# Side-chain edits in a minibinder against a Lachnoanaerobaculum helix-turn-helix protein

The binding site on the helix-turn-helix conjugative transposon-like domain-containing protein from Lachnoanaerobaculum is largely helical and hydrophobic, with lysines and a glutamate among its aliphatic and aromatic residues. A binder has to cover this uneven surface while leaving charged groups with access to water or a polar partner. The design examined here is a 91-residue minibinder that meets the site with two helices and a terminal loop.

Target sequence, which may be one domain of the protein: MAEINRIDYELIVSATKGNMADIGKILENFSGKIEKVIYHLAPWLPEECRKDCKQEVMIMLVQLIQTKFKV

Starting binder sequence: QRKKEYEKVAKEVEKELEEEIKEDEEELEEIIEELQELESSGNKSKKDKEKMAQVIFQIILIMARIVVKKVTIKFMAELFELFIEAAEKQQ

Structure prediction before any mutation:
């Protein structure tokens, strides 16, 4: 079962207006994929470092949505 | 028109992150050279071994920074496609 490949249109519109909760919901759909890509790129990193990397990616994506896609 | 705006923004962000990655890669290369110099010395004191551990830890941190930025670029592109699809459905 694909985790999430489709996201509700209304959720995207709300996220582009800066709603933090809805931005978080969008990114939760990507959370599993992000973790898998990090592991693929850097399997040698300790698990705690990979978790930190995932959180940093999520933070950067939130900032990008809030600052670049708001218009 | 919105598609062109999103493509421009995504390209600018990608370019900024790629420049940051290049700076990190240059810093990484310098620190790897430092480790190689430390490794090439003969006897290694406790102080030398502590310095090598610090350099190795620094290498790991810089590599993690690079991974974060590369993954961010990838998923920014996926988010951009979602926002384009949503904008097109509004029309």
């Amino acid at each position: 079962m694909a985790e999430i490949n489709r996201i509700d249109y209304e959720l995207i519109v709300s996220a582009t207006k800066g709603n933090m909760a809805d931005i978080g919901k969008i990114l939760e759909n990507f959370s599993g994929k992000i973790e898998k890509v990090i592991y693929h790129l850097a399997p040698w990193l300790p698990e705690e470092c990979r978790k930190d990397c995932k959180q940093e990616v999520m933070i950067m994506l939130v900032q990008l949505i809030q600052t670049k896609f708001k218009v | 028109q919105r598609k062109k705006e999103y493509e421009k923004v995504a390209k600018e962000v990608e370019k900024e992150l790629e420049e940051e990655i290049k700076e990190d890669e240059e810093e990484l290369e310098e620190i790897i050279e430092e480790l190689q110099e430390l490794e090439s010395s003969g006897n290694k004191s406790k102080k030398d071994k502590e310095k090598m551990a610090q350099v190795i830890f620094q290498i790991i941190l810089i590599m993690a920074r690079i991974v974060v930025k590369k993954v961010t670029i990838k998923f920014m592109a996926e988010l951009f496609e979602l926002f384009i699809e949503a904008a097109e459905k509004q029309q």

All structures and outcomes come from computation, and none is measured experimentally. Each variant carries one edit and is compared with its parent, the best design up to that point.

## 1. V68I

V68I adds a methylene to a side chain in the binder's second helix, and predicted affinity falls. Ile68 meets the same target residues as Val68, namely Cys53, Glu56 and Val57, so the extra bulk finds no new partner and may crowd the site. A new hydrogen bond elsewhere, from binder Tyr6 to the backbone of target Lys70, does not offset the loss. The edit is dropped.

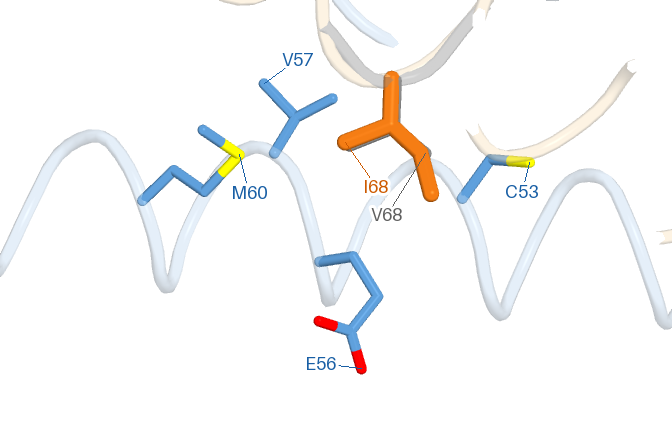
V68I is shown with the old side chain in gray, the new one in orange, and target Cys53, Glu56, Val57 and Met60 in blue. Each close-up shows one of several predicted models, with close polar atoms joined by dashes; the discussion ignores those that don't recur across predictions.

## 2. F75M

F75M exchanges an aromatic ring in the second helix for a flexible thioether and leaves predicted affinity essentially unchanged. Binder Phe75 lies against target Phe30, Lys33, Ile34, Val37 and Leu61. Methionine keeps all but Val37, while binder Glu78 gains contact with target Lys33. A long nonpolar chain appears able to stand in for the ring, but without an advantage the parent stays.

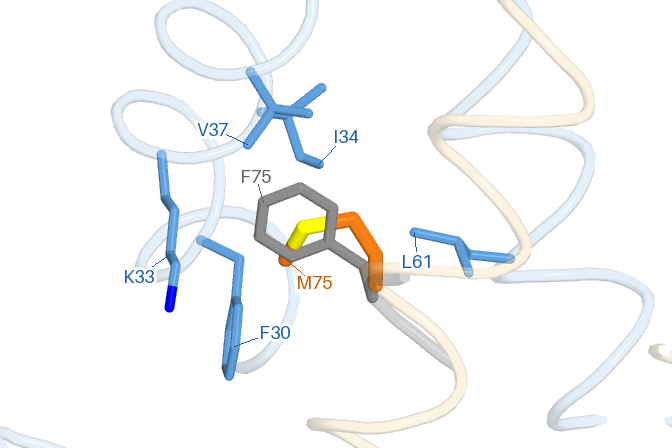
F75M is shown among target Phe30, Lys33, Ile34, Val37 and Leu61.

## 3. V9Q

With V9Q, in the binder's first helix, predicted affinity holds steady. Glutamine rests against target Lys68 as valine does, suggesting that this contact tolerates a neutral polar group. Binder Val71 loses target Val37 and binder Leu82 loses target Ile7, at no evident net cost. Valine is retained.

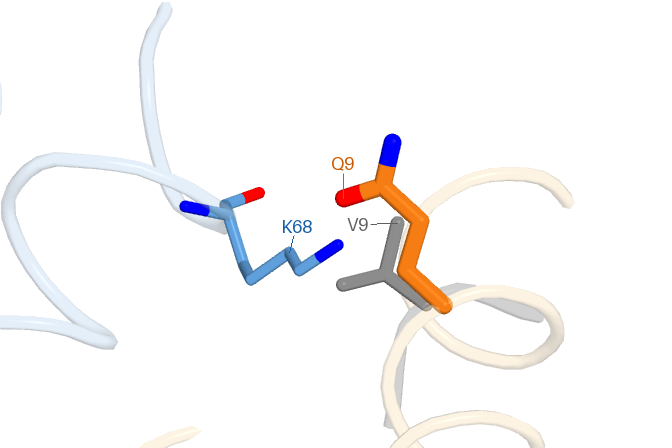
V9Q is shown beside target Lys68.

## 4. V9D

V9D puts a carboxylate at the same position and gives a predicted loss. Binder Asp9 still contacts target Lys68, but no salt bridge appears despite the opposite charges. The short acidic side chain may give up hydration without a compensating ion pair, whereas valine can lie along the lysine's hydrocarbon stem. The parent is unchanged.

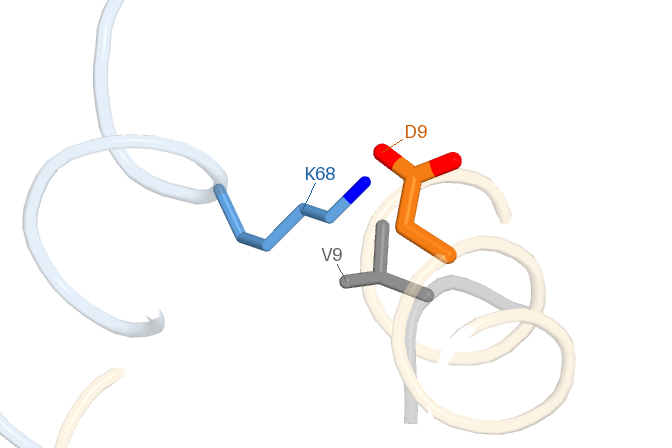
V9D is shown next to target Lys68.

## 5. V68M

The V68M variant, with a longer, unbranched side chain in the second helix, is predicted to bind much more weakly. Methionine contacts target Cys53, Glu56 and Val57, just as valine does, and binder Leu82 loses target Ile7. The contacts alone do not explain so large a loss. Together with V68I, the result suggests a space that suits valine and accommodates longer side chains poorly, and the edit is discarded.

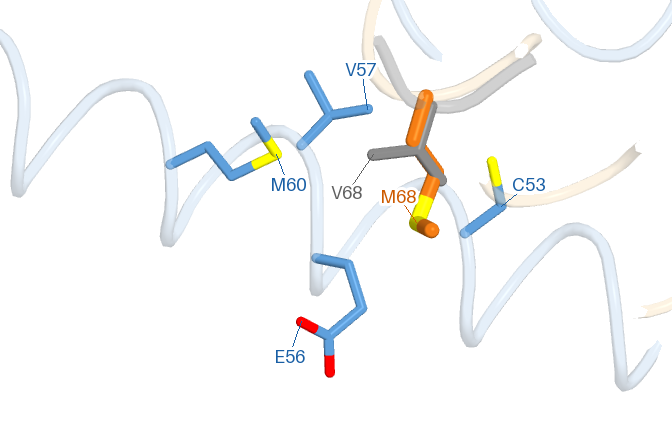
V68M is shown with target Cys53, Glu56, Val57 and Met60.

## 6. A64F

A64F adds a phenyl ring one helical turn from binder Val68, and predicted affinity decreases sharply. Alanine only grazes target Cys53, whereas phenylalanine lies against target Asp52, Cys53 and Glu56. The ring may be too large for the gap, and may also screen the acidic groups from water. Farther away, binder Lys89 replaces binder Gln90 in resting against target Tyr9, and binder Leu82 loses target Ile7. Alanine stays.

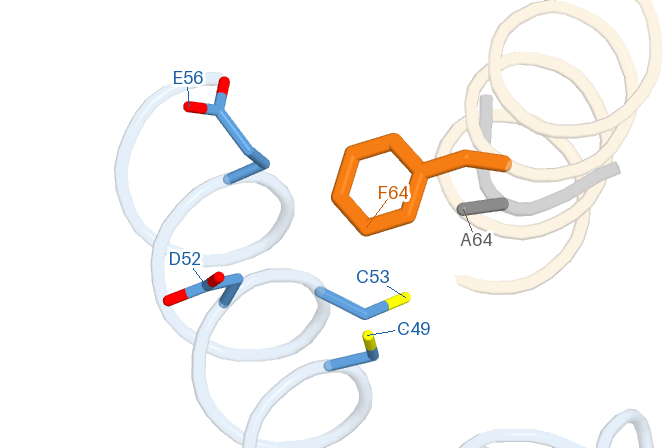
A64F is shown with target Cys49, Asp52, Cys53 and Glu56.

## 7. K74R

K74R preserves a positive charge in the second helix and makes no appreciable difference to predicted affinity. Arginine keeps the lysine's contact with target Val37 but brings its charge close to target Lys33. Any repulsion seems small or compensated, and the edit is not adopted.

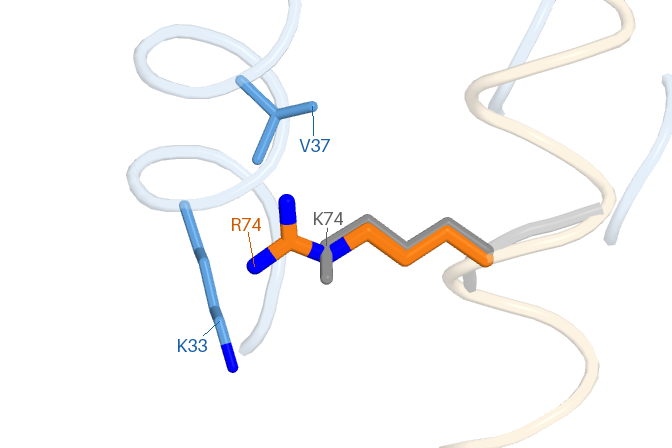
K74R is shown near target Lys33 and Val37.

## 8. F75T

F75T replaces the ring with a small polar side chain, and the variant is predicted to bind more weakly. Threonine still reaches target Phe30, Ile34 and Leu61, but not Lys33 or Val37. Binder Glu78 picks up target Lys33, while binder Leu79 loses target Ile65. Threonine probably fills this hydrophobic patch less fully than phenylalanine or methionine, and it is not kept.

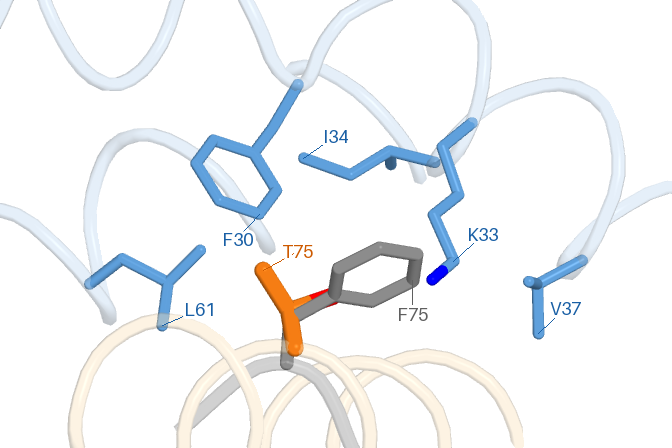
F75T is shown against target Phe30, Lys33, Ile34, Val37 and Leu61.

## 9. F75E

F75E introduces a negative charge at the same position and brings a large predicted loss. Of the ring's partners, glutamate retains target Phe30, Ile34 and Leu61, the same set as threonine. The greater loss therefore plausibly reflects the cost of burying a carboxylate among nonpolar groups. Binder Tyr6 also loses contact with target Phe69. The parent stands.

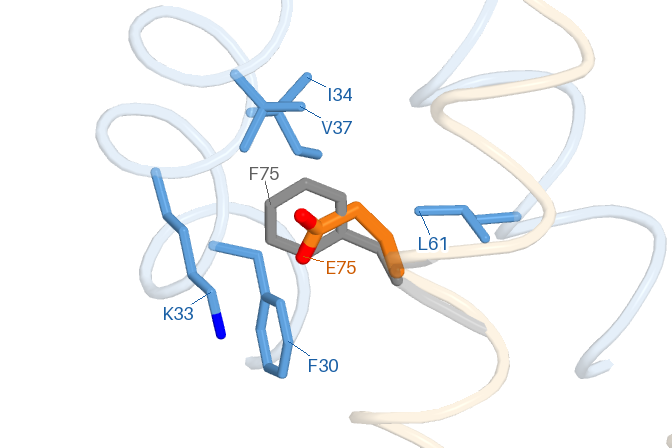
F75E is shown with target Phe30, Lys33, Ile34, Val37 and Leu61.

## 10. L82I

L82I moves a side-chain branch point late in the second helix, with little effect on predicted affinity. Leucine contacts target Ile7, Ile12 and Phe30, and isoleucine keeps Ile12 and Phe30. The contact with target Ile7 thus appears dispensable. Leucine remains in the parent.

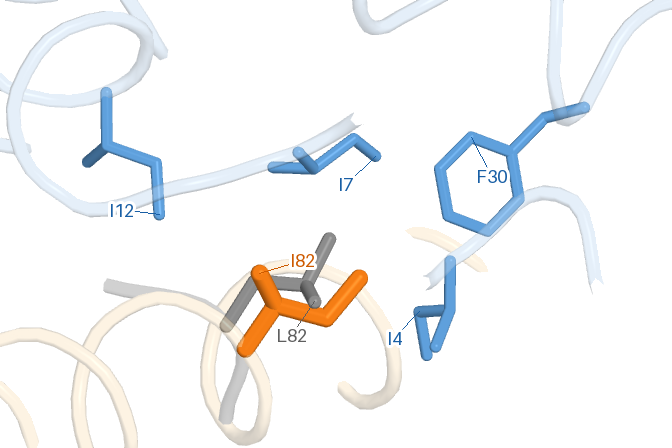
L82I is shown among target Ile4, Ile7, Ile12 and Phe30.

## 11. K74Q

After K74Q removes a positive charge from the second helix, predicted affinity is about the same. Lysine lies against target Val37, whereas glutamine only brushes it, and binder Leu82 loses target Ile7. Read alongside K74R, this suggests that binder position 74 contributes little through either charge or contact. The edit is not carried forward.

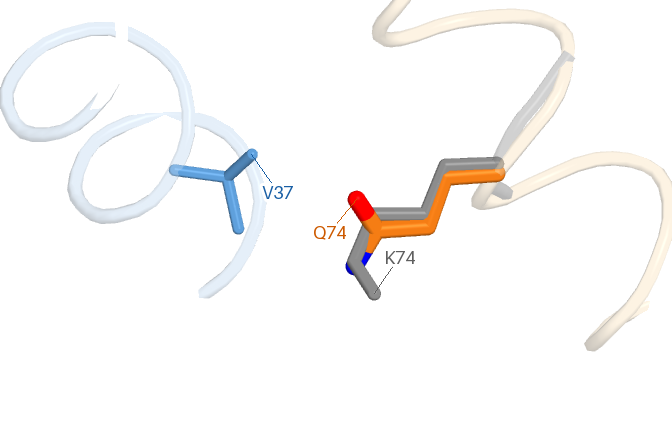
K74Q is shown beside target Val37.

## 12. Q90H

Q90H places an imidazole in the binder's terminal loop, and predicted affinity rises. Glutamine both rests against target Tyr9 and hydrogen bonds to it, while histidine keeps the contact without the bond. Elsewhere, binder Tyr6 gains contact with target Lys70 and a hydrogen bond to its backbone, binder Leu82 reaches target Ile4, and binder Ala86 loses target Ile12. A flat ring may complement the tyrosine better than an amide does, although the distant shifts could also contribute. This variant becomes the parent.

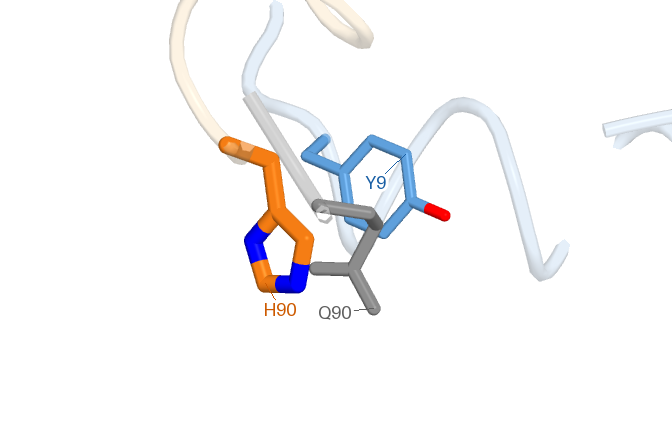
Q90H is shown next to target Tyr9.

## 13. F75Y

F75Y adds a ring hydroxyl in the new parent, and predicted affinity decreases. Tyrosine preserves the contacts with target Phe30, Lys33, Ile34, Val37 and Leu61, although nearby binder Val71 loses target Val37. The hydroxyl gains no hydrogen bond to the target, so it may be costly to bury or may disturb the local fit. Phenylalanine is retained.

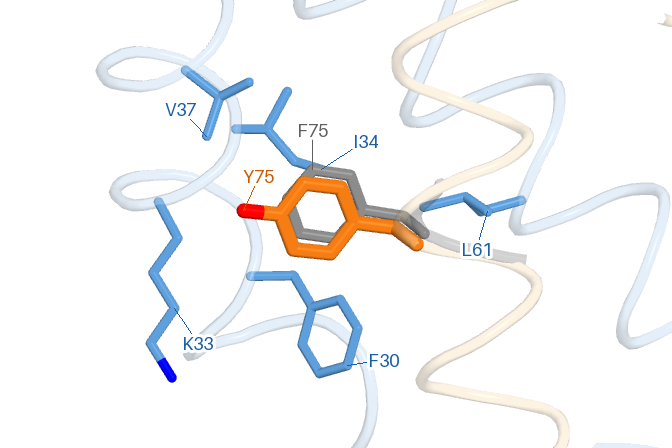
F75Y is shown among target Phe30, Lys33, Ile34, Val37 and Leu61.

## 14. E85T

E85T, near the end of the second helix, yields neither a clear predicted gain nor a loss. Glutamate has only marginal contact with target Ile4, and threonine has no persistent target partner. The adjacent binder Ala86 trades target Tyr9 for Ile12. Binder position 85 appears peripheral to the interface, and the parent is kept.

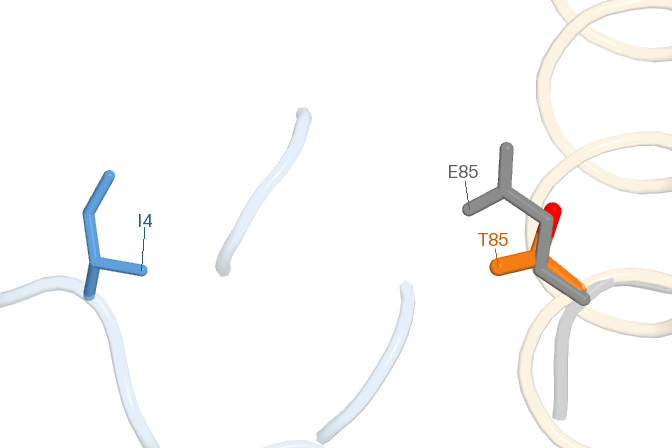
E85T is shown with target Ile4.

## 15. A64V

A64V adds two methyl groups in the second helix, and predicted affinity falls. Alanine only skims target Leu45 and Cys53, while valine makes fuller contact with both. As with A64F, added contact accompanies a predicted loss, consistent with a close approach that leaves little room beyond a methyl group. Valine's lower helix propensity may add to the cost. The edit is dropped.

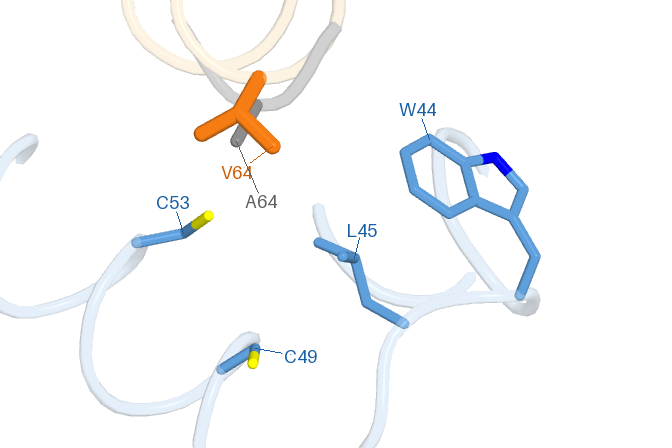
A64V is shown near target Trp44, Leu45, Cys49 and Cys53.

## 16. Y6N

Y6N exchanges an aromatic side chain in the first helix for a small amide, and the variant is predicted to bind more tightly. Asparagine preserves the hydrogen bond to the backbone of target Lys70 but rests against target Phe69 instead of Lys70. Binder Phe80 gains target Lys68, and binder Ile84 gains target Phe69. In exchange, binder Leu79, Leu82 and Phe83 lose target Ile65, Ile4 and Thr16, respectively. The smaller residue may let the target's C-terminal loop settle closer to the binder's second helix. Y6N joins Q90H in the parent.

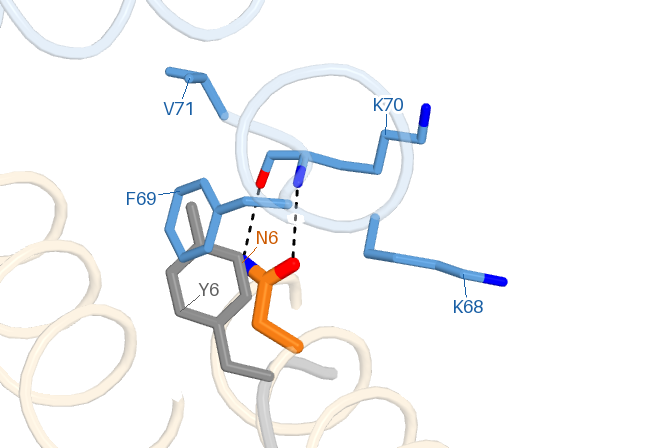
Y6N is shown alongside target Lys68, Phe69, Lys70 and Val71.

## 17. F75M

F75M, now made in the parent carrying Y6N and Q90H, again leaves predicted affinity level. Methionine keeps target Phe30, Lys33, Ile34 and Leu61 and gives up Val37. Binder Glu78 gains target Lys33, binder Leu82 gains target Ile7, and binder Leu79 shifts from target Leu27 and Leu61 to Ile65. Neighboring side chains seem able to adjust around methionine, but the edit is not adopted.

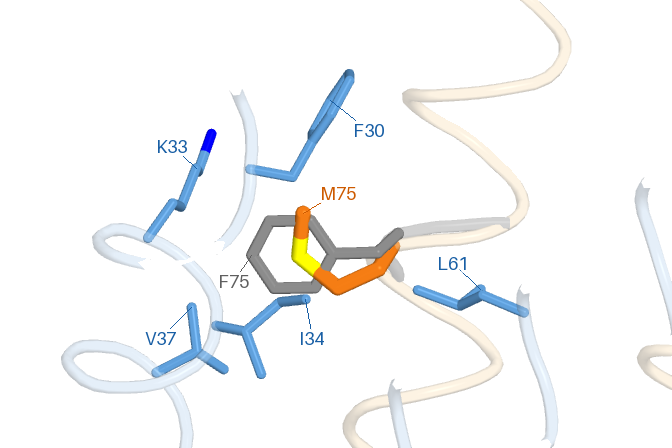
F75M is shown with target Phe30, Lys33, Ile34, Val37 and Leu61.

## The final design and the target's preferences

The best design is variant 16, which carries Y6N and Q90H. It is predicted to bind much more tightly than the starting design, and its interface is modelled with confidence.

Final binder sequence: QRKKENEKVAKEVEKELEEEIKEDEEELEEIIEELQELESSGNKSKKDKEKMAQVIFQIILIMARIVVKKVTIKFMAELFELFIEAAEKHQ

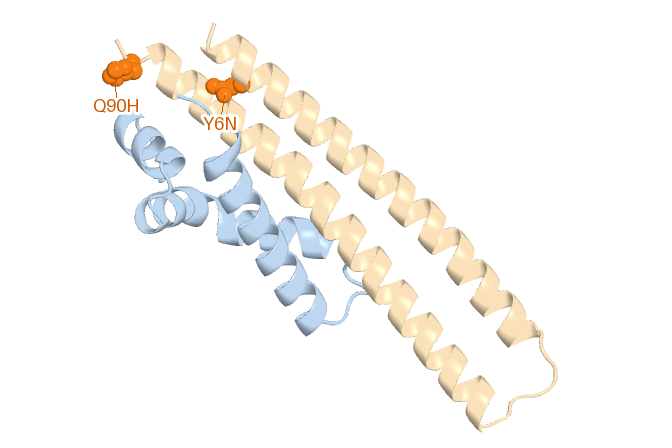
The final complex is shown with the target in pale blue, the binder in pale orange, and the side chains changed by Y6N and Q90H as orange spheres.

In the model, the hydrophobic face of the binder's second helix carries most of the interface. Binder Met63, Val67, Val68, Val71 and Thr72 cover the region around target Ile38, Trp44, Val57 and Met60. Binder Phe75, Leu79 and Leu82 gather around target Phe30, while binder Phe80, Phe83 and Ile84 meet target Phe69. Of these binder positions, only 68, 75 and 82 are tested by edits.

The predictions favor a large nonpolar side chain at binder position 75, either phenylalanine or methionine, with compact valine at 68 and alanine at 64. Toward the ends of the binder chain, they favor histidine at 90 against target Tyr9 and asparagine at 6, hydrogen bonded to the backbone of target Lys70. Binder positions 74, 82 and 85 tolerate the replacements tried, as does position 9 with glutamine. The predictions argue against aspartate at 9, a hydroxyl or carboxylate at 75, and extra bulk at 64 or 68, even where that bulk adds contact with the target.